Interviewer: How does the starting design sit on its target, an AB hydrolase-1 domain-containing protein from Bacteroidota?

The target sequence is: MKNLLITIAMSVLAYTSFASTTKSNKKMETIILVHGAWADVSSWDAVVPLLKAQGHEVIAINLTGHGKDQTPFAKITFQTYVDQVKAAIGSRNNVILVGHSFAGLIISQVAEEIPSQIKKLVYLAAALPIDGDSLLGLAGQDSNSHISGSLTVDKEHGAAIIAKEGVADILAADAPQQVQEYLAANIKPEPLAPLAEKVHLTEKNFGSVKKVYIYTINDHTISYIAQQRMVKAGKVEKVYTLQSSHTPFISMPDKLSDIIIAESK

The starting nanobody is: EVQLVESGGGLVQTGDSLRLSCAASGSSGLILIMAWFRQAPGKQRELVARVGLGGSTKYADFAKVRFTISRDTAKQTVYLQMSSLRPEDTAVYYCAVAFFGEEYWGQGTQVTVSS

A model of the two together, with the target as the first chain:
Amino acid sequence: MKNLLITIAMSVLAYTSFASTTKSNKKMETIILVHGAWADVSSWDAVVPLLKAQGHEVIAINLTGHGKDQTPFAKITFQTYVDQVKAAIGSRNNVILVGHSFAGLIISQVAEEIPSQIKKLVYLAAALPIDGDSLLGLAGQDSNSHISGSLTVDKEHGAAIIAKEGVADILAADAPQQVQEYLAANIKPEPLAPLAEKVHLTEKNFGSVKKVYIYTINDHTISYIAQQRMVKAGKVEKVYTLQSSHTPFISMPDKLSDIIIAESK
Amino acid sequence: EVQLVESGGGLVQTGDSLRLSCAASGSSGLILIMAWFRQAPGKQRELVARVGLGGSTKYADFAKVRFTISRDTAKQTVYLQMSSLRPEDTAVYYCAVAFFGEEYWGQGTQVTVSS
Repeated sequence: MKNLLITIAMSVLAYTSFASTTKSNKKMETIILVHGAWADVSSWDAVVPLLKAQGHEVIAINLTGHGKDQTPFAKITFQTYVDQVKAAIGSRNNVILVGHSFAGLIISQVAEEIPSQIKKLVYLAAALPIDGDSLLGLAGQDSNSHISGSLTVDKEHGAAIIAKEGVADILAADAPQQVQEYLAANIKPEPLAPLAEKVHLTEKNFGSVKKVYIYTINDHTISYIAQQRMVKAGKVEKVYTLQSSHTPFISMPDKLSDIIIAESK
Repeated sequence: EVQLVESGGGLVQTGDSLRLSCAASGSSGLILIMAWFRQAPGKQRELVARVGLGGSTKYADFAKVRFTISRDTAKQTVYLQMSSLRPEDTAVYYCAVAFFGEEYWGQGTQVTVSS
């Protein structure tokens, strides 16, 4: 039975083999992690190993036009992101979708389109929409956000830009200084068009999917008050609270991962 | 592409100490977490410890009293200080990181503890 006990544990991310070879009745879950605006797949670098160590399959998405992907903004729509997440899910069922910030809209639309494949939506400091919401619409209602003081909308180039000087305060106020400096030096424009697009949600599909919200109390991007408003409007009953800025996957990845693990059971 | 180079392994006696080092190169960004794993003959690879940029640490139960993980972020180097070594600590020790959704591993360094 050597090959059936395969320890593909040649990597941190391959711990799923331990769970499957120990006669455990614990079910492996698929967890999809979707980063927000102005970010990339590296947002999850500290979280992915922690989730995989529990025996889960973990897929961290790098959205088109982000990170090392150089797709021109003109080719990117909100549906581009939705289709990308759906493609990563493939034929899987009982999937746990985790969306950070803007990705709350993405995972909501995915759940509308393939509700039977989604076990649970996990909203991390995220836009939690009702039908007809867009990110820009929700952001316009958040008078406590610090983002407007540093945000430029460049319609000519289809980009939304955060001034480097605002990055540490807005996105990463509780991150280590080295991370704050790195983010400020390396922040890239965000594709504008997907931020303006409205979701189309129904009670039958999106409304039927189980939802959990993780609050970030000291969040300067999406204020705690705005998060509470969206949770009330969306009637989400199960909530968690982190004493963090907008980016707990940097400042407290262990606490964040514990919540995701608890909700994957 | 990220490359990891371990050093500091060797043959020691029960009760001795060793300090493992692992230097990361070739990253075009920050490595948020660096980790040590070990694999004893005939056993599966297991986490020893990990350390984040902010200094947060997590240890496996067998390691939390006798081993200390630390990092030098400027050098992109992670260390494992191992004290009071026992024969059951004999293993290949691997350095690991995750970077932009990919995982990277060193070649491993052998630690052998004789009775």

Designer: Its binding loops all take part. Numbering sequentially along each chain, CDR1 rests Leu30 against target Val179 and Tyr182, and Ile33 against target Ala46. In CDR2, Arg50 forms a salt bridge with target Asp254. In CDR3, Phe100 lies across target Asp40, Val41, Ser42 and Lys68, while Phe100 and Gly101 make backbone hydrogen bonds to target Asp45. All structures and binding changes here come from computation, not measurement.

Interviewer: Each candidate is built on the best design so far and compared with it. What does lysine 58 to glycine, in CDR2, do?

Designer: Predicted binding is essentially unchanged. The lysine only grazes target Asp254, so there seems little to lose, although the nanobody repositions. The starting design stays.

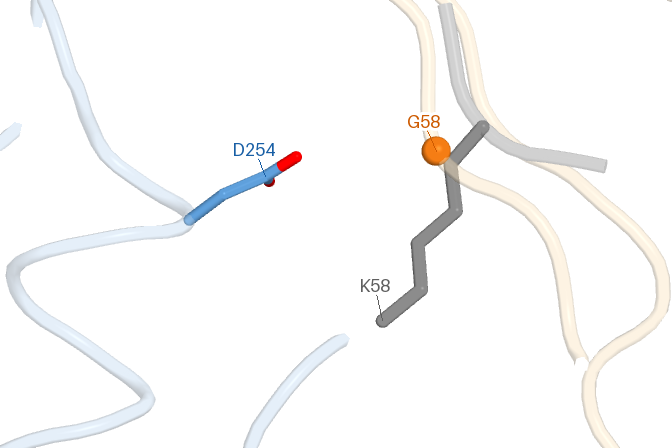
Lysine 58 to glycine near target Asp254, with the old side chain gray, the new one orange and target residues blue. Each close-up shows one of several predicted models, with close polar atoms joined by dashes; the discussion ignores those that don't recur across predictions.

Interviewer: And leucine 53 to valine, in the same loop?

Designer: That is predicted to boost binding. Leucine hardly reaches target Gln178 and Val179, whereas valine settles against both as the binder moves. The shorter, branched side chain may allow a closer approach. This becomes the best design so far.

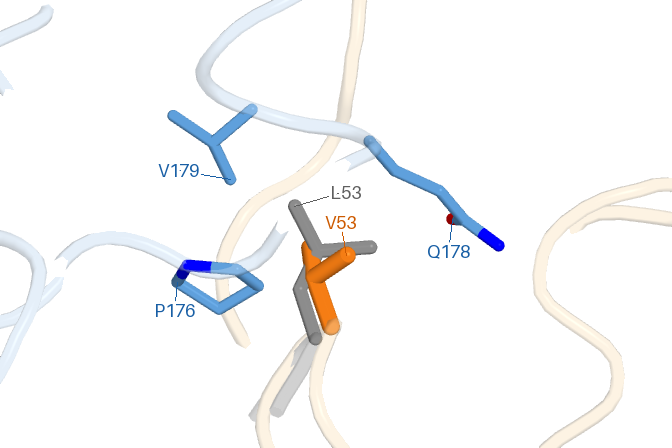
Leucine 53 to valine beside target Pro176, Gln178 and Val179.

Interviewer: What about glycine 54 to leucine in CDR2, with phenylalanine 100 to tyrosine in CDR3?

Designer: Predicted binding is weaker. Leucine meets target Pro176 and Ser251, where glycine only skimmed the proline. Tyrosine adds a hydrogen bond to target Asp40 but leaves Lys68. The binder also shifts, and its Glu103 loses a salt bridge to target Lys52. Those losses may outweigh the gains, though neither mutation can be blamed alone. Both are dropped.

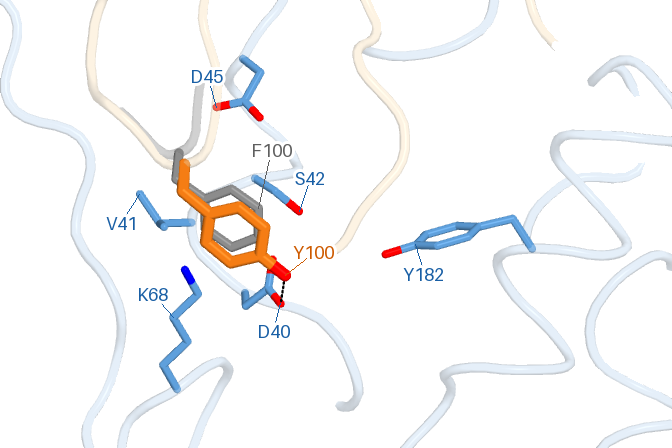
Phenylalanine 100 to tyrosine among target Asp40, Val41, Ser42, Asp45 and Lys68.

Interviewer: How does glycine 101 to phenylalanine fare in CDR3?

Designer: It is predicted to diminish binding. The backbone bond to target Asp45 survives, and the ring reaches target Val41, Val48, Val58, Ile59 and Ala60. Making room for that bulk may push the nanobody into a poorer orientation. Glycine stays.

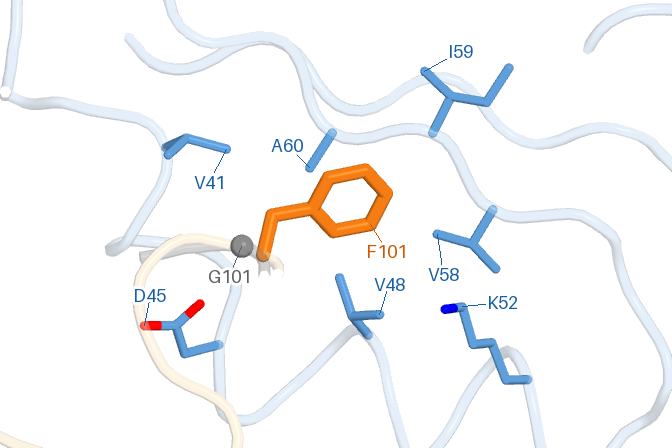
Glycine 101 to phenylalanine near target Val41, Asp45, Val48 and Ala60.

Interviewer: Suppose phenylalanine 100 to leucine comes with glycine 101 to alanine?

Designer: The pair is predicted to be helpful. Leucine gives up target Asp40 but keeps Val41, Ser42 and Lys68, and both positions retain their backbone bonds to Asp45. The binder resettles, and its Arg50 leaves target Leu50. Compact nonpolar side chains may seat this loop better, though their separate effects are unknown. Both carry forward.

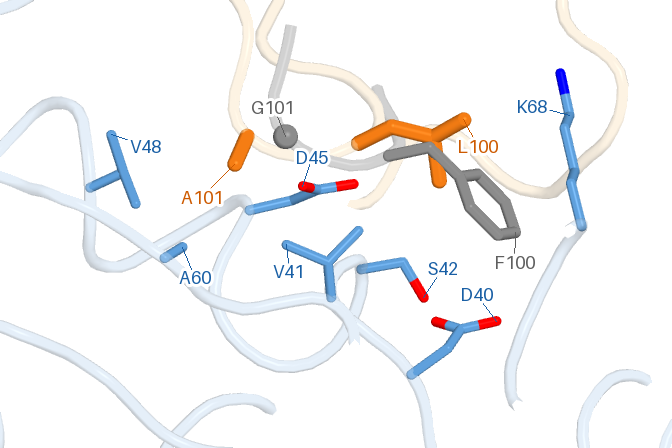
Phenylalanine 100 to leucine and glycine 101 to alanine beside target Val41, Ser42, Asp45 and Lys68.

Interviewer: Back in CDR2, what happens with glycine 52 to phenylalanine and glycine 54 to alanine?

Designer: Predicted binding is stronger. Position 52 had no lasting contact, and now its ring spans target Ala46, Leu50, Pro253 and Asp254. Alanine nestles against target Pro176 and Ser251. As the binder adjusts, its Leu32 reaches target Asp45 and its Ile33 reaches Pro49. Burying this largely nonpolar surface plausibly compensates for binder Arg50 losing its salt bridge and Val53 leaving target Gln178. The pair joins the best design so far.

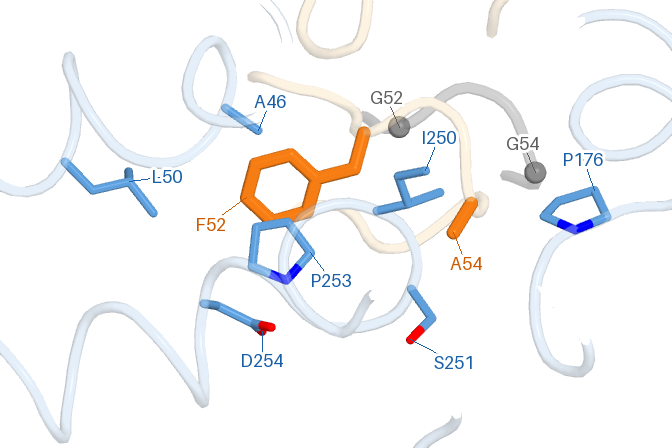
Glycine 52 to phenylalanine and glycine 54 to alanine against target Ala46, Leu50, Pro176, Ser251, Pro253 and Asp254.

Interviewer: And serine 56 to alanine, further along CDR2?

Designer: It is predicted to be harmless, with no clear benefit. Serine brushes target Asp254 and alanine has no consistent partner, so the hydroxyl appears dispensable. The mutation isn't kept.

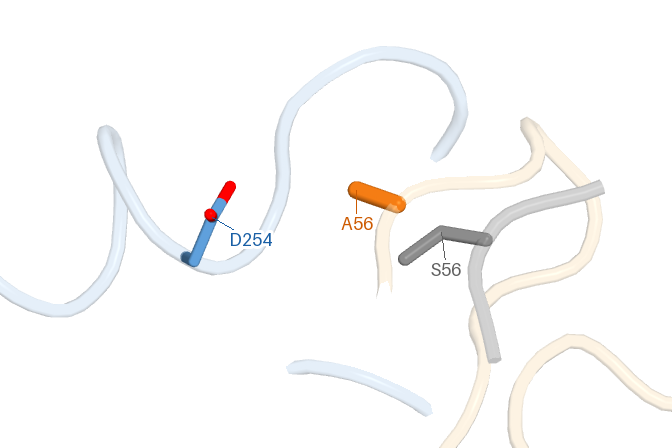
Serine 56 to alanine near target Asp254.

Interviewer: Does arginine 50 to lysine matter?

Designer: Yes, it is predicted to be harmful. Arginine by now only grazes target Asp254. Lysine lies against target Leu50 instead, while binder Phe52 loses touch with Asp254. Since the charge is preserved, arginine's longer reach and flat tip may help arrange its neighbors. Arginine remains.

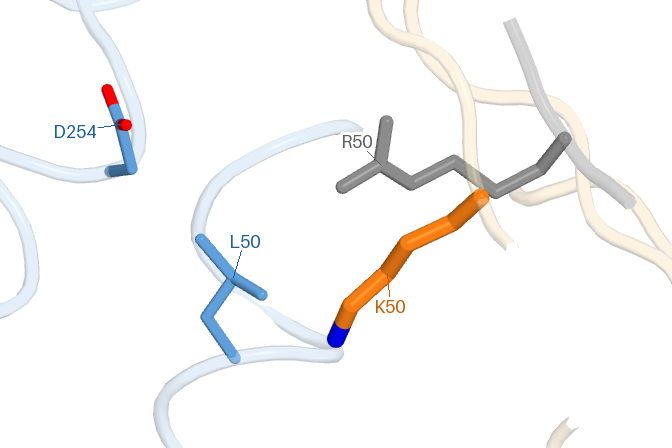
Arginine 50 to lysine beside target Leu50 and Asp254.

Interviewer: What of alanine 98 to glutamate together with alanine 101 to lysine, in CDR3?

Designer: Predicted binding is far weaker. Glutamate keeps alanine's contacts with target Asp45 and Pro49, putting one negative charge near another. Lysine reaches target Val41 and Ala60, hydrogen bonding to the latter's backbone, but binder Leu100 comes away from target Val41 and Lys68. Repulsion, crowding or both could be responsible. The alanines stay.

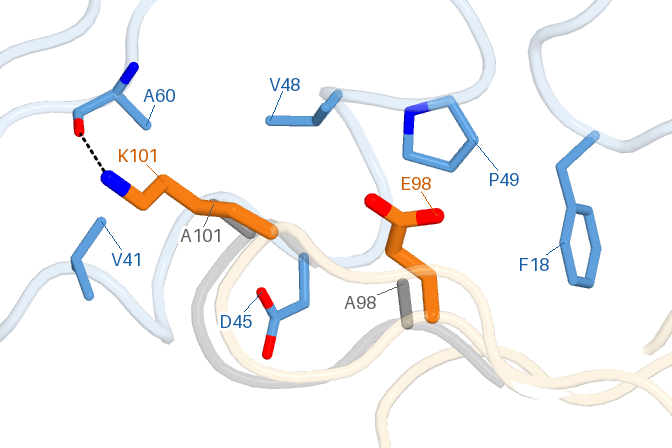
Alanine 98 to glutamate and alanine 101 to lysine near target Val41, Asp45, Pro49 and Ala60.

Interviewer: How about phenylalanine 52 to leucine?

Designer: The swap is predicted to diminish binding. Leucine still touches target Pro253 and Asp254 but no longer reaches Ala46 and Leu50. Binder Ser56 gains a hydrogen bond to Asp254, apparently not enough to compensate. This suggests the ring's breadth matters, and phenylalanine is retained.

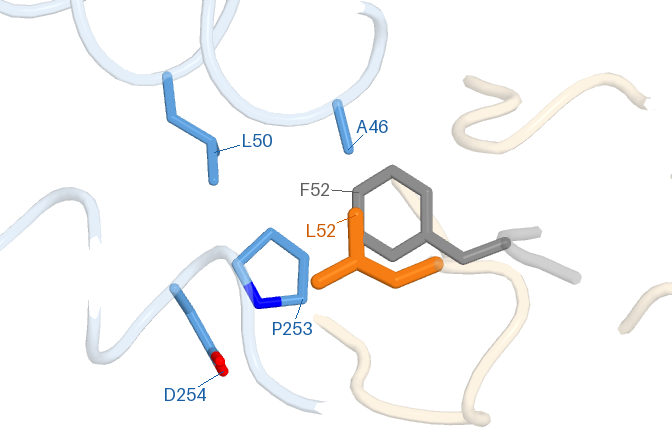
Phenylalanine 52 to leucine among target Ala46, Leu50, Pro253 and Asp254.

Interviewer: And glutamate 102 to leucine, in CDR3?

Designer: Predicted binding hardly moves. Neither side chain engages the target consistently, which probably explains why exchanging a charge for a hydrophobic group does so little. It isn't adopted.

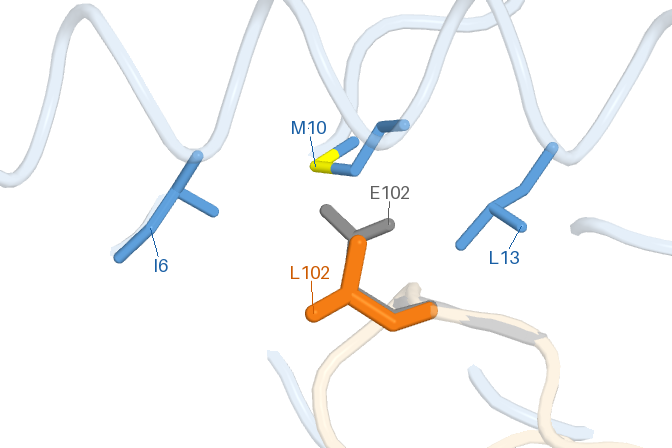
Glutamate 102 to leucine, with the old binder overlaid on the new pose and target Ile6, Met10 and Leu13 drawn.

Interviewer: What comes of isoleucine 33 to tyrosine in CDR1, plus phenylalanine 52 to tyrosine?

Designer: Together they are predicted to be neutral. Binder Tyr33 keeps target Ala46 and Pro49 and adds Phe18. Binder Tyr52 leaves target Leu50 but hydrogen bonds to Asp254, and binder Arg50 regains its salt bridge there. The extra polar bonds may only repay the cost of displacing water, or the mutations may offset each other. Neither carries forward.

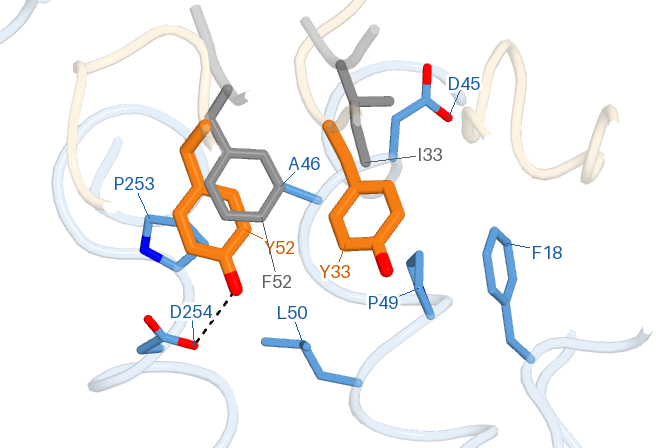
Isoleucine 33 to tyrosine and phenylalanine 52 to tyrosine near target Phe18, Ala46, Pro49, Leu50 and Asp254.

Interviewer: What does leucine 32 to proline do in CDR1?

Designer: It is predicted to be very harmful. Proline keeps leucine's contact with target Asp45 and adds Ala46, yet binder Leu100 loses target Val41 and Lys68. Proline restricts the backbone and lacks an amide hydrogen, so it may distort CDR1 and unsettle neighboring CDR3. Leucine stays.

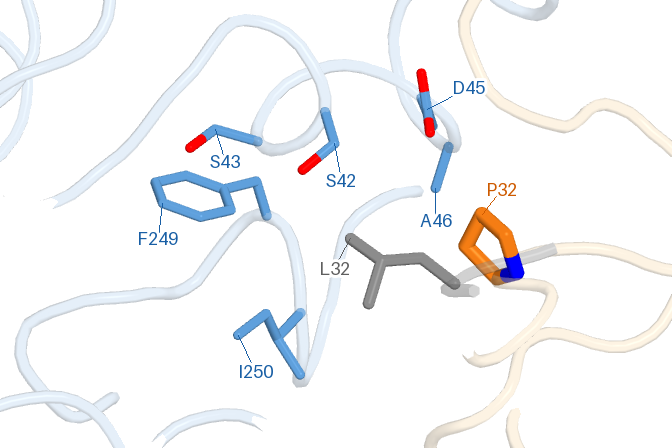
Leucine 32 to proline beside target Ser42, Asp45 and Ala46.

Interviewer: And serine 28 to tyrosine in CDR1, with phenylalanine 99 to methionine in CDR3?

Designer: Predicted binding is about the same. Tyrosine leans on target Lys68, which serine only skims, while position 99 stays at the fringe of target Asp45 with either side chain. Both sites seem peripheral, and the pair is set aside.

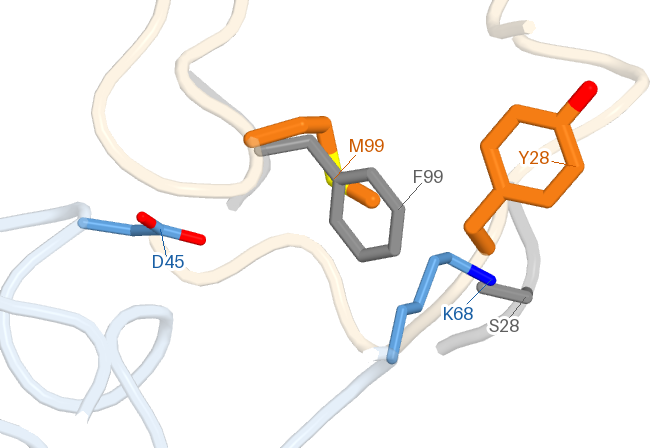
Serine 28 to tyrosine and phenylalanine 99 to methionine near target Asp45 and Lys68, with the old binder overlaid on the new pose.

Interviewer: What about leucine 30 to valine in CDR1, combined with alanine 54 to proline?

Designer: That combination is predicted to diminish binding. Valine still touches target Tyr182 but loses leucine's backbone hydrogen bond to it, along with the contact to Val179. Proline keeps target Ser251 but leaves Pro176, and binder Leu32 slips off target Asp45. Thinner contact is the likely cause, though either mutation could dominate. Both are discarded.

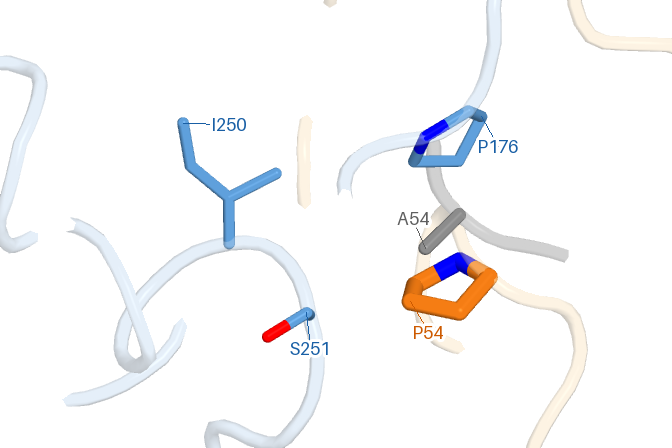
Alanine 54 to proline near target Pro176, Ile250 and Ser251.

Interviewer: And serine 28 to methionine?

Designer: It is predicted to make no real difference. Serine's faint contacts with target Lys68 and Tyr182 vanish, and methionine finds no regular partner, again suggesting a position at the rim. Serine remains.

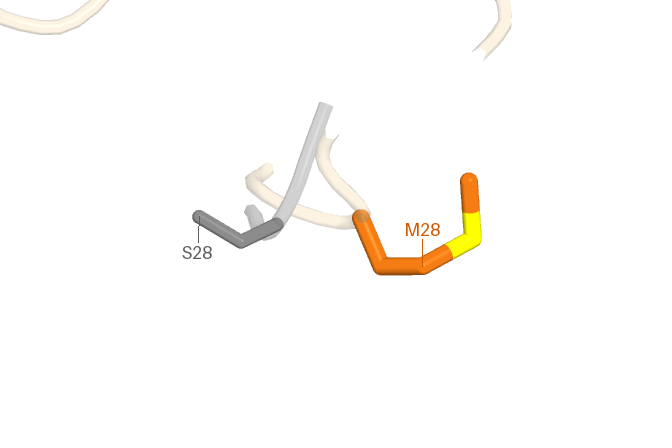
Serine 28 to methionine, with the old binder overlaid on the new pose and no target residue near enough to draw.

Interviewer: Which design comes out best overall?

Designer: The one combining leucine 53 to valine, phenylalanine 100 to leucine, glycine 101 to alanine, glycine 52 to phenylalanine and glycine 54 to alanine. Its predicted binding is far stronger than the starting design's, and its interface is modelled with confidence.

Its sequence is: EVQLVESGGGLVQTGDSLRLSCAASGSSGLILIMAWFRQAPGKQRELVARVFVAGSTKYADFAKVRFTISRDTAKQTVYLQMSSLRPEDTAVYYCAVAFLAEEYWGQGTQVTVSS

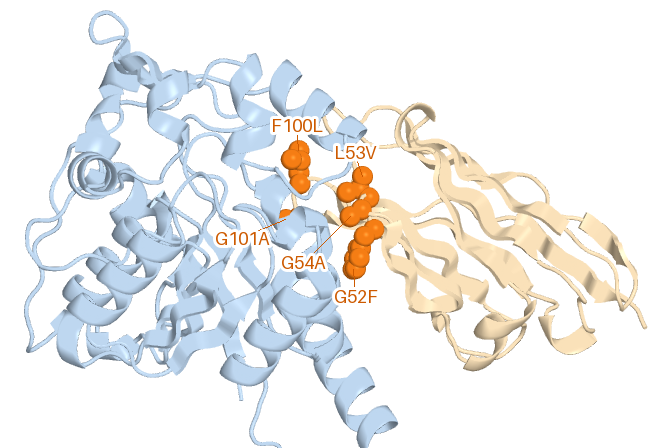
The final complex, with the target pale blue, the binder pale orange and side chains differing from the start as orange spheres.

Interviewer: So what does this target want from a binder?

Designer: The predictions favor close, mostly nonpolar contact, anchored by backbone hydrogen bonds. In CDR2, they favor an aromatic ring at 52 covering target Ala46, Leu50 and Pro253, valine at 53 against Val179, and alanine at 54 against Pro176 and Ser251, with arginine rather than lysine at 50.

In CDR3, they favor leucine at 100 over target Val41, Ser42 and Lys68, with small residues at 98 and 101 and backbone bonds from 100 and 101 to target Asp45. In CDR1, the favored design keeps Leu30 on target Val179 and Tyr182, Leu32 on Asp45, and Ile33 on Ala46 and Pro49.

They argue against proline at binder position 32, bulk at 101, and the charged pair at 98 and 101. The mutations tried at binder positions 28, 56, 58, 99 and 102 offer little. Added contacts alone are a poor guide, since several candidates gain them while disturbing the existing fit and are predicted to bind more weakly.